# Minibinder mutations against an ictacalcin-like protein

The target was an ictacalcin-like protein from Epinephelini.

Target sequence: MSMTNLQGALGILVCTFNTYASKDGDNKSLTKAEAKELLQSELGELLGKADDQAAVDCIFKAMDENQDKTVNFEEFIIMFAHLAMVLHDLVTSS

Starting binder sequence: SDEEKEKVLKIIRENIEDIERLLREVGEDARYVRYKLYESLDLAKEMEKNISKYSEEELERVKFTLELIKIFLRIIKFFRAKAQQNN

The two are predicted to dock like this:
């Protein structure tokens, strides 16, 4: 039984988050270091400089809305949703 | 310091120029991106107007906001290039 594209995309999002979150034994949230690794490895080209510590710090602070120094899955999905809205808008406009 | 404020002012003006350029390049029907660009532009112009009045604490928040705007502009440029490649 094959997955639909949308089912696959959901699975990839969850698995990607868990891959980086599980490195320190707590797979429910990303530490700053885990979020840095995720951003650099998965979104680095998008952010311009994959090794730009200032950009990574800035994005982490923006994602960490409750300022608990971690990024939970909800915060990650909100950031991803904003990226998706930008992409969709640019693809469907002319 | 006054010297630090001048450096930040240069960054503000660079962001304004980039935002205005993107507004000319992005399609008029890209409503979400254009809304966010206008929001960023209004904020950057407010910062430019008030730069001399900011406390050191406010200046740090300005620097943070400017970095976020720069990242947002970079993301728009990246995705815009990808969308044009697929057309």
């Amino acid at each position: 039984m094959s997955m639909t594209n949308l089912q696959g995309a959901l699975g990839i999002l969850v698995c990607t988050f868990n891959t980086y979150a599980s490195k320190d034994g707590d797979n429910k949230s990303l530490t700053k270091a885990e979020a840095k690794e995720l951003l650099q490895s998965e979104l680095g080209e998008l952010l311009g400089k994959a090794d730009d510590q200032a950009a990574v710090d800035c994005i982490f602070k923006a994602m960490d809305e409750n300022q608990d120094k971690t990024v939970n899955f909800e915060e990650f999905i909100i950031m991803f949703a904003h990226l998706a809205m930008v992409l969709h808008d640019l693809v469907t406009s002319s | 310091s006054d010297e630090e404020k001048e450096k930040v002012l240069k960054i503000i003006r660079e962001n304004i120029e980039d935002i205005e350029r993107l507004l000319r390049e992005v399609g008029e029907d890209a409503r979400y991106v254009r809304y966010k660009l206008y929001e960023s532009l209004d904020l950057a112009k407010e910062m430019e107007k008030n730069i001399s009045k900011y406390s050191e604490e406010e200046l740090e928040r300005v620097k943070f906001t400017l970095e976020l705007i720069k990242i947002f502009l970079r993301i728009i440029k990246f995705f815009r290039a990808k969308a044009q490649q697929n057309n």

All structures and binding outcomes here are computed predictions, with no measured affinities behind them.

## Step 1: A30P, R74K, F78Y

Together, A30P, R74K and F78Y gave a poorer predicted binder than the starting design, which remained the incumbent. Binder Arg74 had rested against target Leu47 and hydrogen-bonded to its backbone, whereas the shorter lysine only grazed Leu46 and Gly48. That loss may have outweighed the closer fit of loop residue Pro30 against the target. Tyr78 kept the phenylalanine's partners, target Glu45 and Leu46.

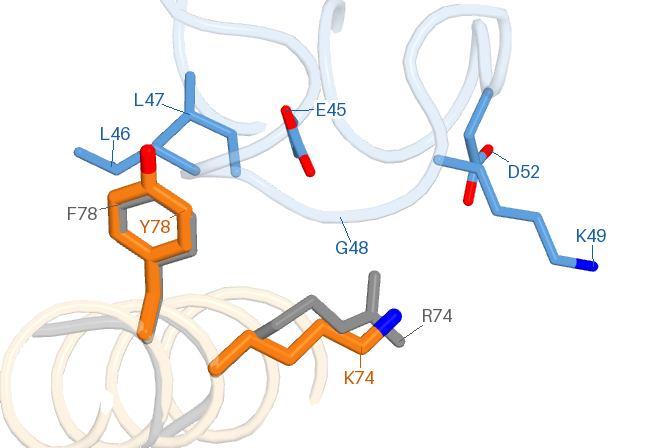
R74K and F78Y near target Glu45 to Lys49, with old side chains gray, new ones orange and target residues blue. Here and below, any dashes link polar atoms that lie close in one sampled model; a bond that most other predictions lack is treated as absent in the text.

## Step 2: R74H, A83V

R74H and A83V were predicted to stabilize the complex and were carried forward. In the binder's third helix, His74 traded arginine's hydrogen bond to target Leu47 for bonds to the backbone of Glu45 and Gly48, while still touching Leu47. Its ring, which can both donate and accept hydrogen bonds, may suit this exposed backbone. Val83 offered target Val91 more nonpolar surface than alanine had.

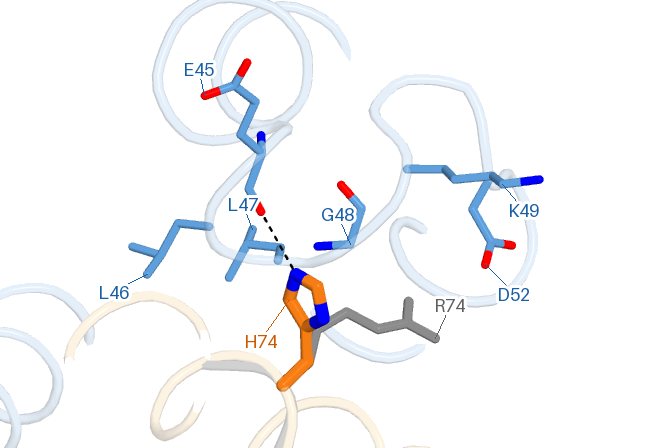
R74H beside target Glu45, Leu47 and Gly48.

## Step 3: G27P, R31Y, F64E

With G27P, R31Y and F64E, predicted binding was stronger, and this design became the incumbent. Binder Phe64 had lain against target Cys58 and Lys61; glutamate instead formed a salt bridge with the lysine. Pro27 settled against target Ser93 and Ser94, which glycine had hardly reached, and may have stiffened the binder loop. Tyr31 preserved the backbone hydrogen bond to target Asp89.

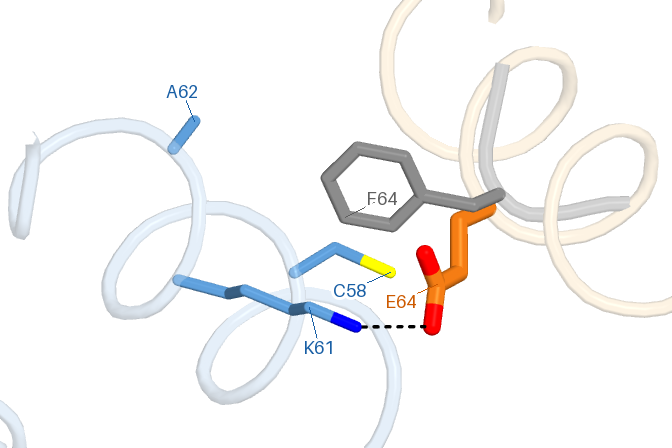
F64E with target Cys58, Lys61 and Ala62.

## Step 4: V33I, L68V, I75L

The calculation strongly disfavored V33I, L68V and I75L, so they were dropped. Binder Leu68 had reached target Cys58 and Ala62, but the shorter valine only brushed Cys58. Leu75 kept target Leu46 and Leu83 while exchanging Leu47 for Val86, and Ile33 retained all of valine's contacts. These conservative mutations probably loosened the third helix's fit, suggesting that length and branching mattered alongside hydrophobicity.

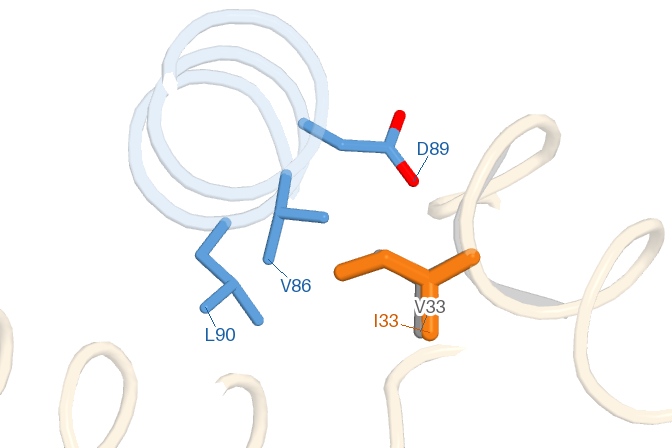
V33I near target Val86, Asp89 and Leu90.

## Step 5: A30K, F78L

Predicted binding was weaker with A30K and F78L, and the incumbent stood. Unlike alanine, binder Lys30 lay firmly along target Asp89 and Leu90 and hydrogen-bonded to the Thr92 backbone. However, neighboring Pro27 lost target Ser93 and Ser94, so the loop may simply have traded one grip for another. Leu78 touched the same target residues as the larger phenylalanine.

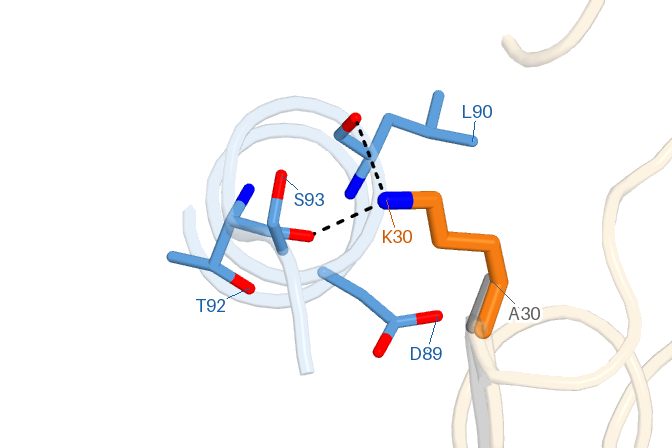
A30K with target Asp89, Leu90, Thr92 and Ser93.

## Step 6: I76L, F79Y

The pair I76L and F79Y was predicted to destabilize the complex and was set aside. Binder Leu76 met target Leu90 more fully than isoleucine had, and Tyr79 kept target Leu46, Val86 and Leu87. Placing a hydroxyl among those nonpolar residues may have been costly. Binder Lys70 also came near target Lys49, a possible source of repulsion.

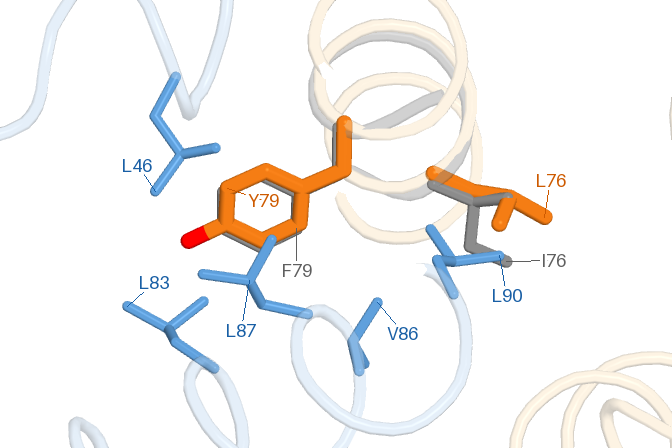
I76L and F79Y with target Leu46, Leu83, Val86, Leu87 and Leu90.

## Step 7: Y35G, E67I, I71V

Y35G, E67I and I71V made a better predicted binder, which took over as the incumbent. Binder Glu67 had sat near the like charge of target Asp52. Isoleucine removed that pairing and added Ala54 to the existing Ala55 and Cys58 contacts, plausibly a better match for this nonpolar helix face. Val71 gave up target Ala55 but held Ile59, which binder Leu68 now reached too. Position 35 had no lasting target contact before or after.

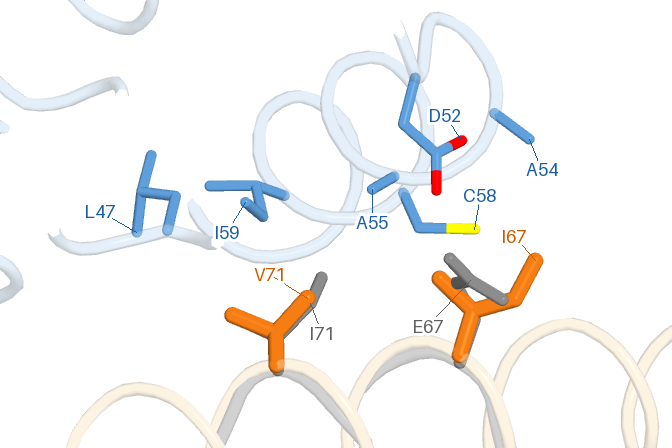
E67I and I71V with target Asp52, Ala54, Ala55, Cys58 and Ile59.

## Step 8: D29K, K70R, Q84R

D29K, K70R and Q84R left predicted binding about the same and were not adopted. Binder Arg70 gained a salt bridge with target Asp52, while Lys29 lost aspartate's hydrogen bond to the Ser94 backbone. These effects may have canceled, or both may have been minor. Position 84 still made no steady contact.

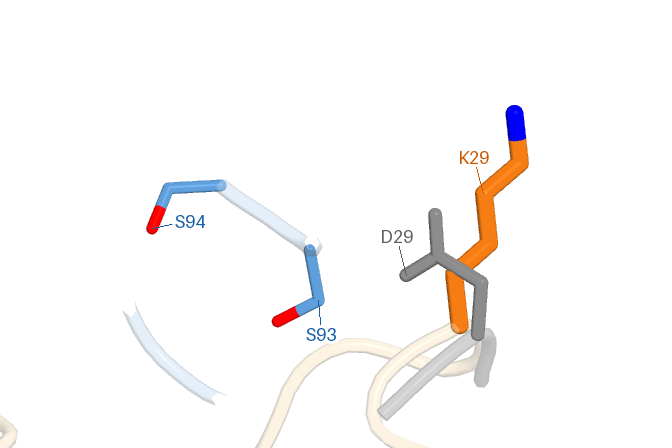
D29K beside target Ser93 and Ser94.

## Step 9: E64D, F78H, F79R

The combination of E64D, F78H and F79R was disfavored by the calculation and discarded. Binder Asp64 preserved the salt bridge to target Lys61, and His78 kept the phenylalanine's partners. Arg79, however, lost target Leu46 and Val86, touching Leu87 and Leu90 instead. A charge probably suited this hydrophobic patch poorly, and a new salt bridge from binder Lys82 to target Glu45 did not make up the difference.

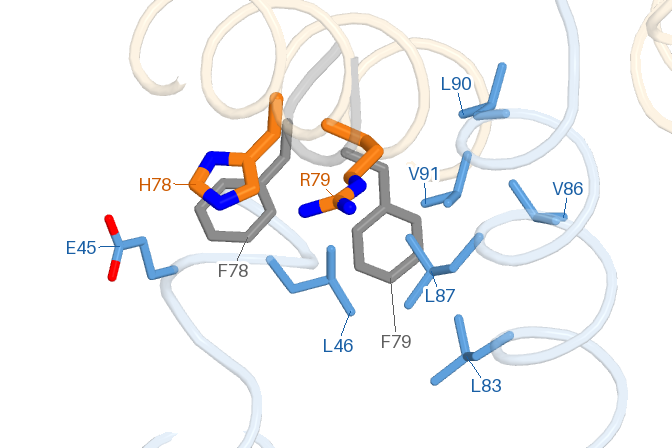
F78H and F79R with target Glu45, Leu46, Val86, Leu87 and Leu90.

## Step 10: D29K, K49R, F78K

Predicted binding was essentially unchanged by D29K, K49R and F78K, so the incumbent stayed. Binder Lys78 gave up target Leu46 but formed a salt bridge with Glu45, perhaps an even exchange. Lys29 again lacked the hydrogen bond to target Ser94, and binder position 49 remained out of steady contact.

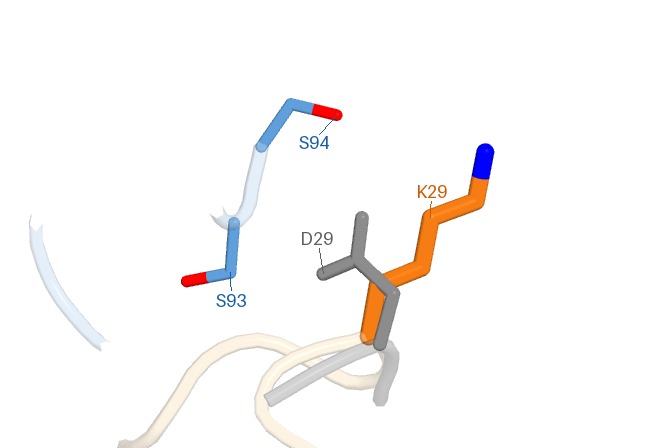
D29K near target Ser93 and Ser94.

## Step 11: Y32F, I75G, F78D

Y32F, I75G and F78D produced a much poorer predicted binder and were not kept. Binder Ile75 had nestled among target Leu46, Leu47 and Leu83; glycine barely reached Leu46, probably leaving a cavity and weakening the helix. Asp78 lost contact with target Glu45, whose charge it shared. Phe32, in the second helix, retained tyrosine's contacts and seemed a less likely cause.

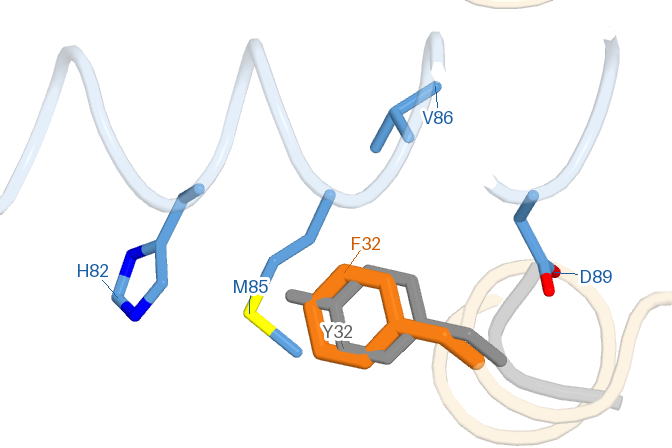
Y32F with target His82, Met85, Val86 and Asp89.

## Step 12: Y32F, I67M, L68K

Combining Y32F, I67M and L68K was predicted to destabilize the complex greatly, and the incumbent was retained. Binder Lys68 kept only target Cys58, losing leucine's contacts with Ile59 and Ala62. Its charge was probably hard to accommodate on that nonpolar surface. Met67 also lost target Ala55, while Phe32 again matched tyrosine's contacts.

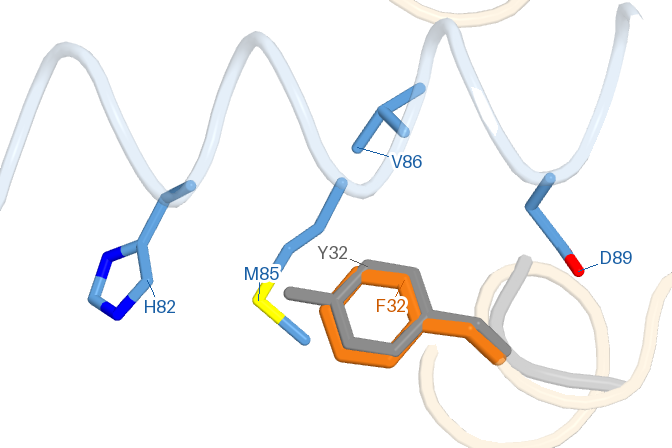
Y32F beside target His82, Met85, Val86 and Asp89.

## Step 13: D29F, I67V, I75K

With D29F, I67V and I75K, predicted binding was far weaker, and none was carried forward. Binder Lys75 held target Leu83 but lost Leu46 and Leu47, and neighboring His74 lost Leu47 too. Putting a charge into this leucine cluster was the likeliest problem. The smaller Val67 also missed target Ala54, and Phe29 only skimmed the target.

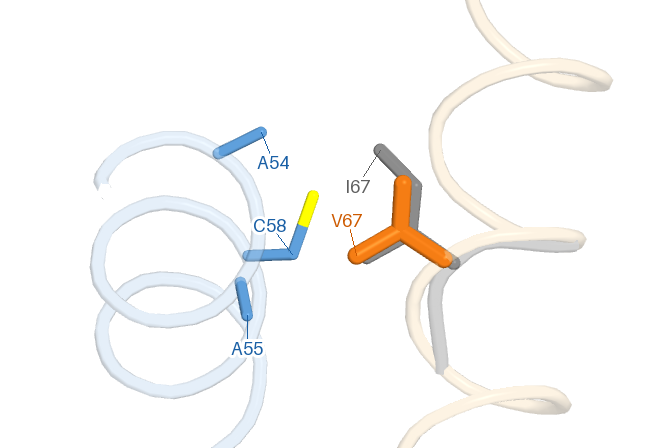
I67V with target Ala54, Ala55 and Cys58.

## Step 14: D29E, A30V, L68N

D29E, A30V and L68N were heavily disfavored by the calculation, leaving the incumbent in place. Small, polar Asn68 scarcely touched target Cys58 and abandoned Ile59 and Ala62, again suggesting that the binder needed leucine's nonpolar reach there. Val30 fitted more closely against target Asp89 and Ser93. Glu29 lost the Ser94 hydrogen bond, although the earlier lysine variants had tolerated that loss.

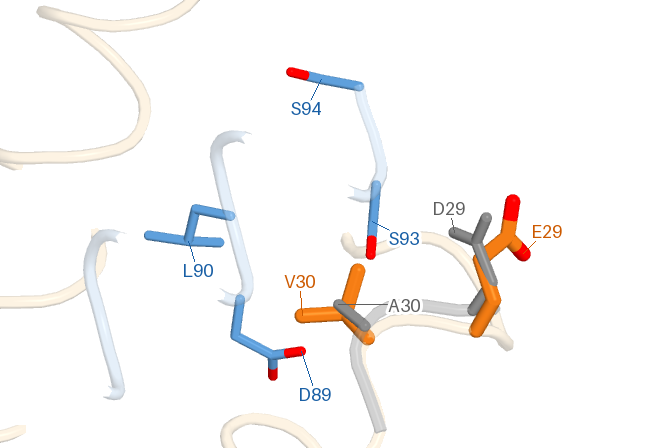
D29E and A30V with target Asp89, Leu90, Ser93 and Ser94.

## Step 15: D29N, R80L

D29N and R80L made no appreciable difference to predicted binding and were not taken up. Binder Asn29 reproduced aspartate's contact with target Ser93 and its hydrogen bond to the Ser94 backbone. Leu80 leaned on target Leu90 as arginine had. Neither contact appeared to need a charge.

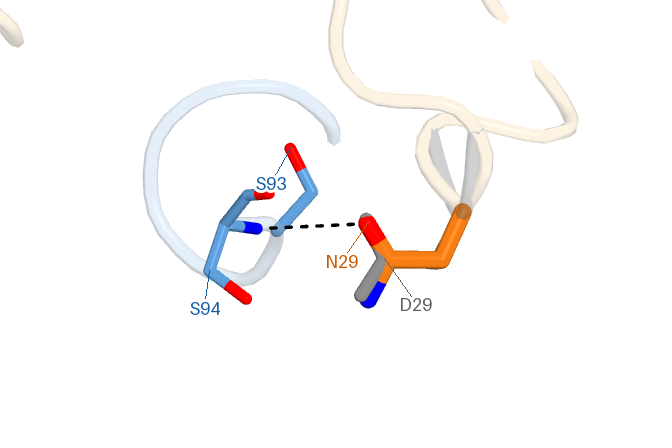
D29N beside target Ser93 and Ser94.

## Step 16: V71N, I76Y, V83T

V71N, I76Y and V83T yielded a far poorer predicted binder and were dropped. Binder Asn71 retained only a faint contact with target Ile59, and Thr83 lost Val91. Both put polar groups where valine had met hydrophobic partners, a likely cost. The bulky Tyr76 gained target Leu90, but binder Val33 lost it, possibly through crowding.

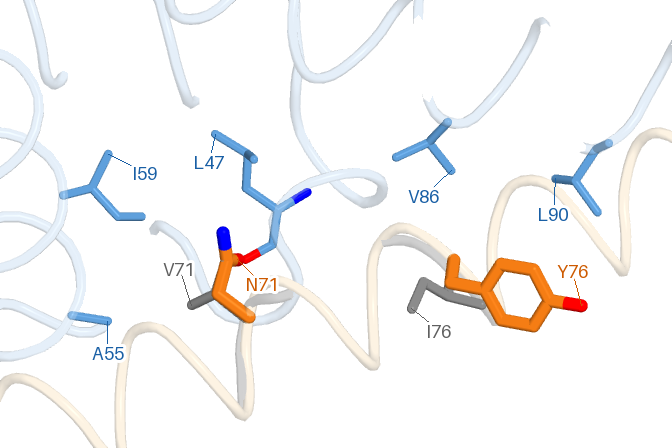
V71N and I76Y with target Leu47, Ala55, Ile59, Val86 and Leu90.

## Final design

The best design came from step 7 and carried G27P, R31Y, Y35G, F64E, E67I, I71V, R74H and A83V. It was a far better predicted binder than the start, with a confidently modelled interface.

Final binder sequence: SDEEKEKVLKIIRENIEDIERLLREVPEDAYYVRGKLYESLDLAKEMEKNISKYSEEELERVKETLILIKVFLHIIKFFRAKVQQNN

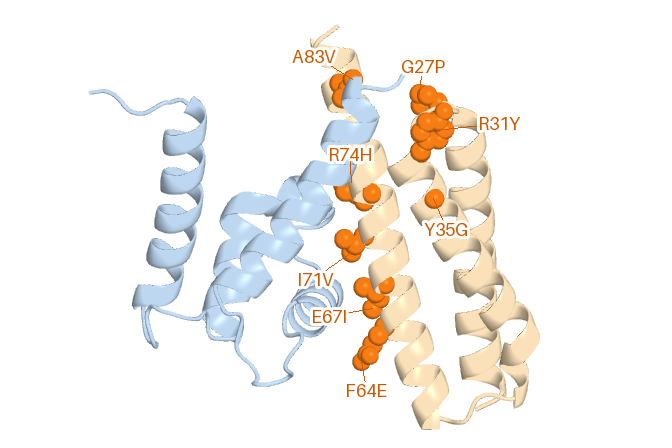
The final complex, with the target pale blue, the binder pale orange and side chains that differ from the start as orange spheres.

## What the target wants from a binder

Mutations always came in groups, so individual preferences were inferred. The predictions favored a well-fitted hydrophobic face on the binder's third helix. Ile67, Leu68 and Val71 covered the target helix from Ala54 to Ala62. Ile75 and Phe79 engaged target Leu46, Leu47, Leu83, Val86 and Leu87, and Val83 met Val91. From the second helix, Tyr32 and Val33 added nonpolar contact around target Val86, while the backbone of residues 31 to 33 hydrogen-bonded to Asp89.

Polar groups were favored at the rim, with binder Glu64 facing target Lys61 and His74 bonding to backbone near Glu45. Position 78 accepted phenylalanine or a lysine paired with Glu45. In the loop, Pro27 lay against the target's tail, and position 29 tolerated aspartate, asparagine or lysine.

The predictions argued against polar or charged side chains at binder positions 68, 71, 75 and 79, against shrinking 68 or 75, and against acids near target Glu45 or Asp52. Designs that added contacts through a larger residue at 30 or 76 were also disfavored.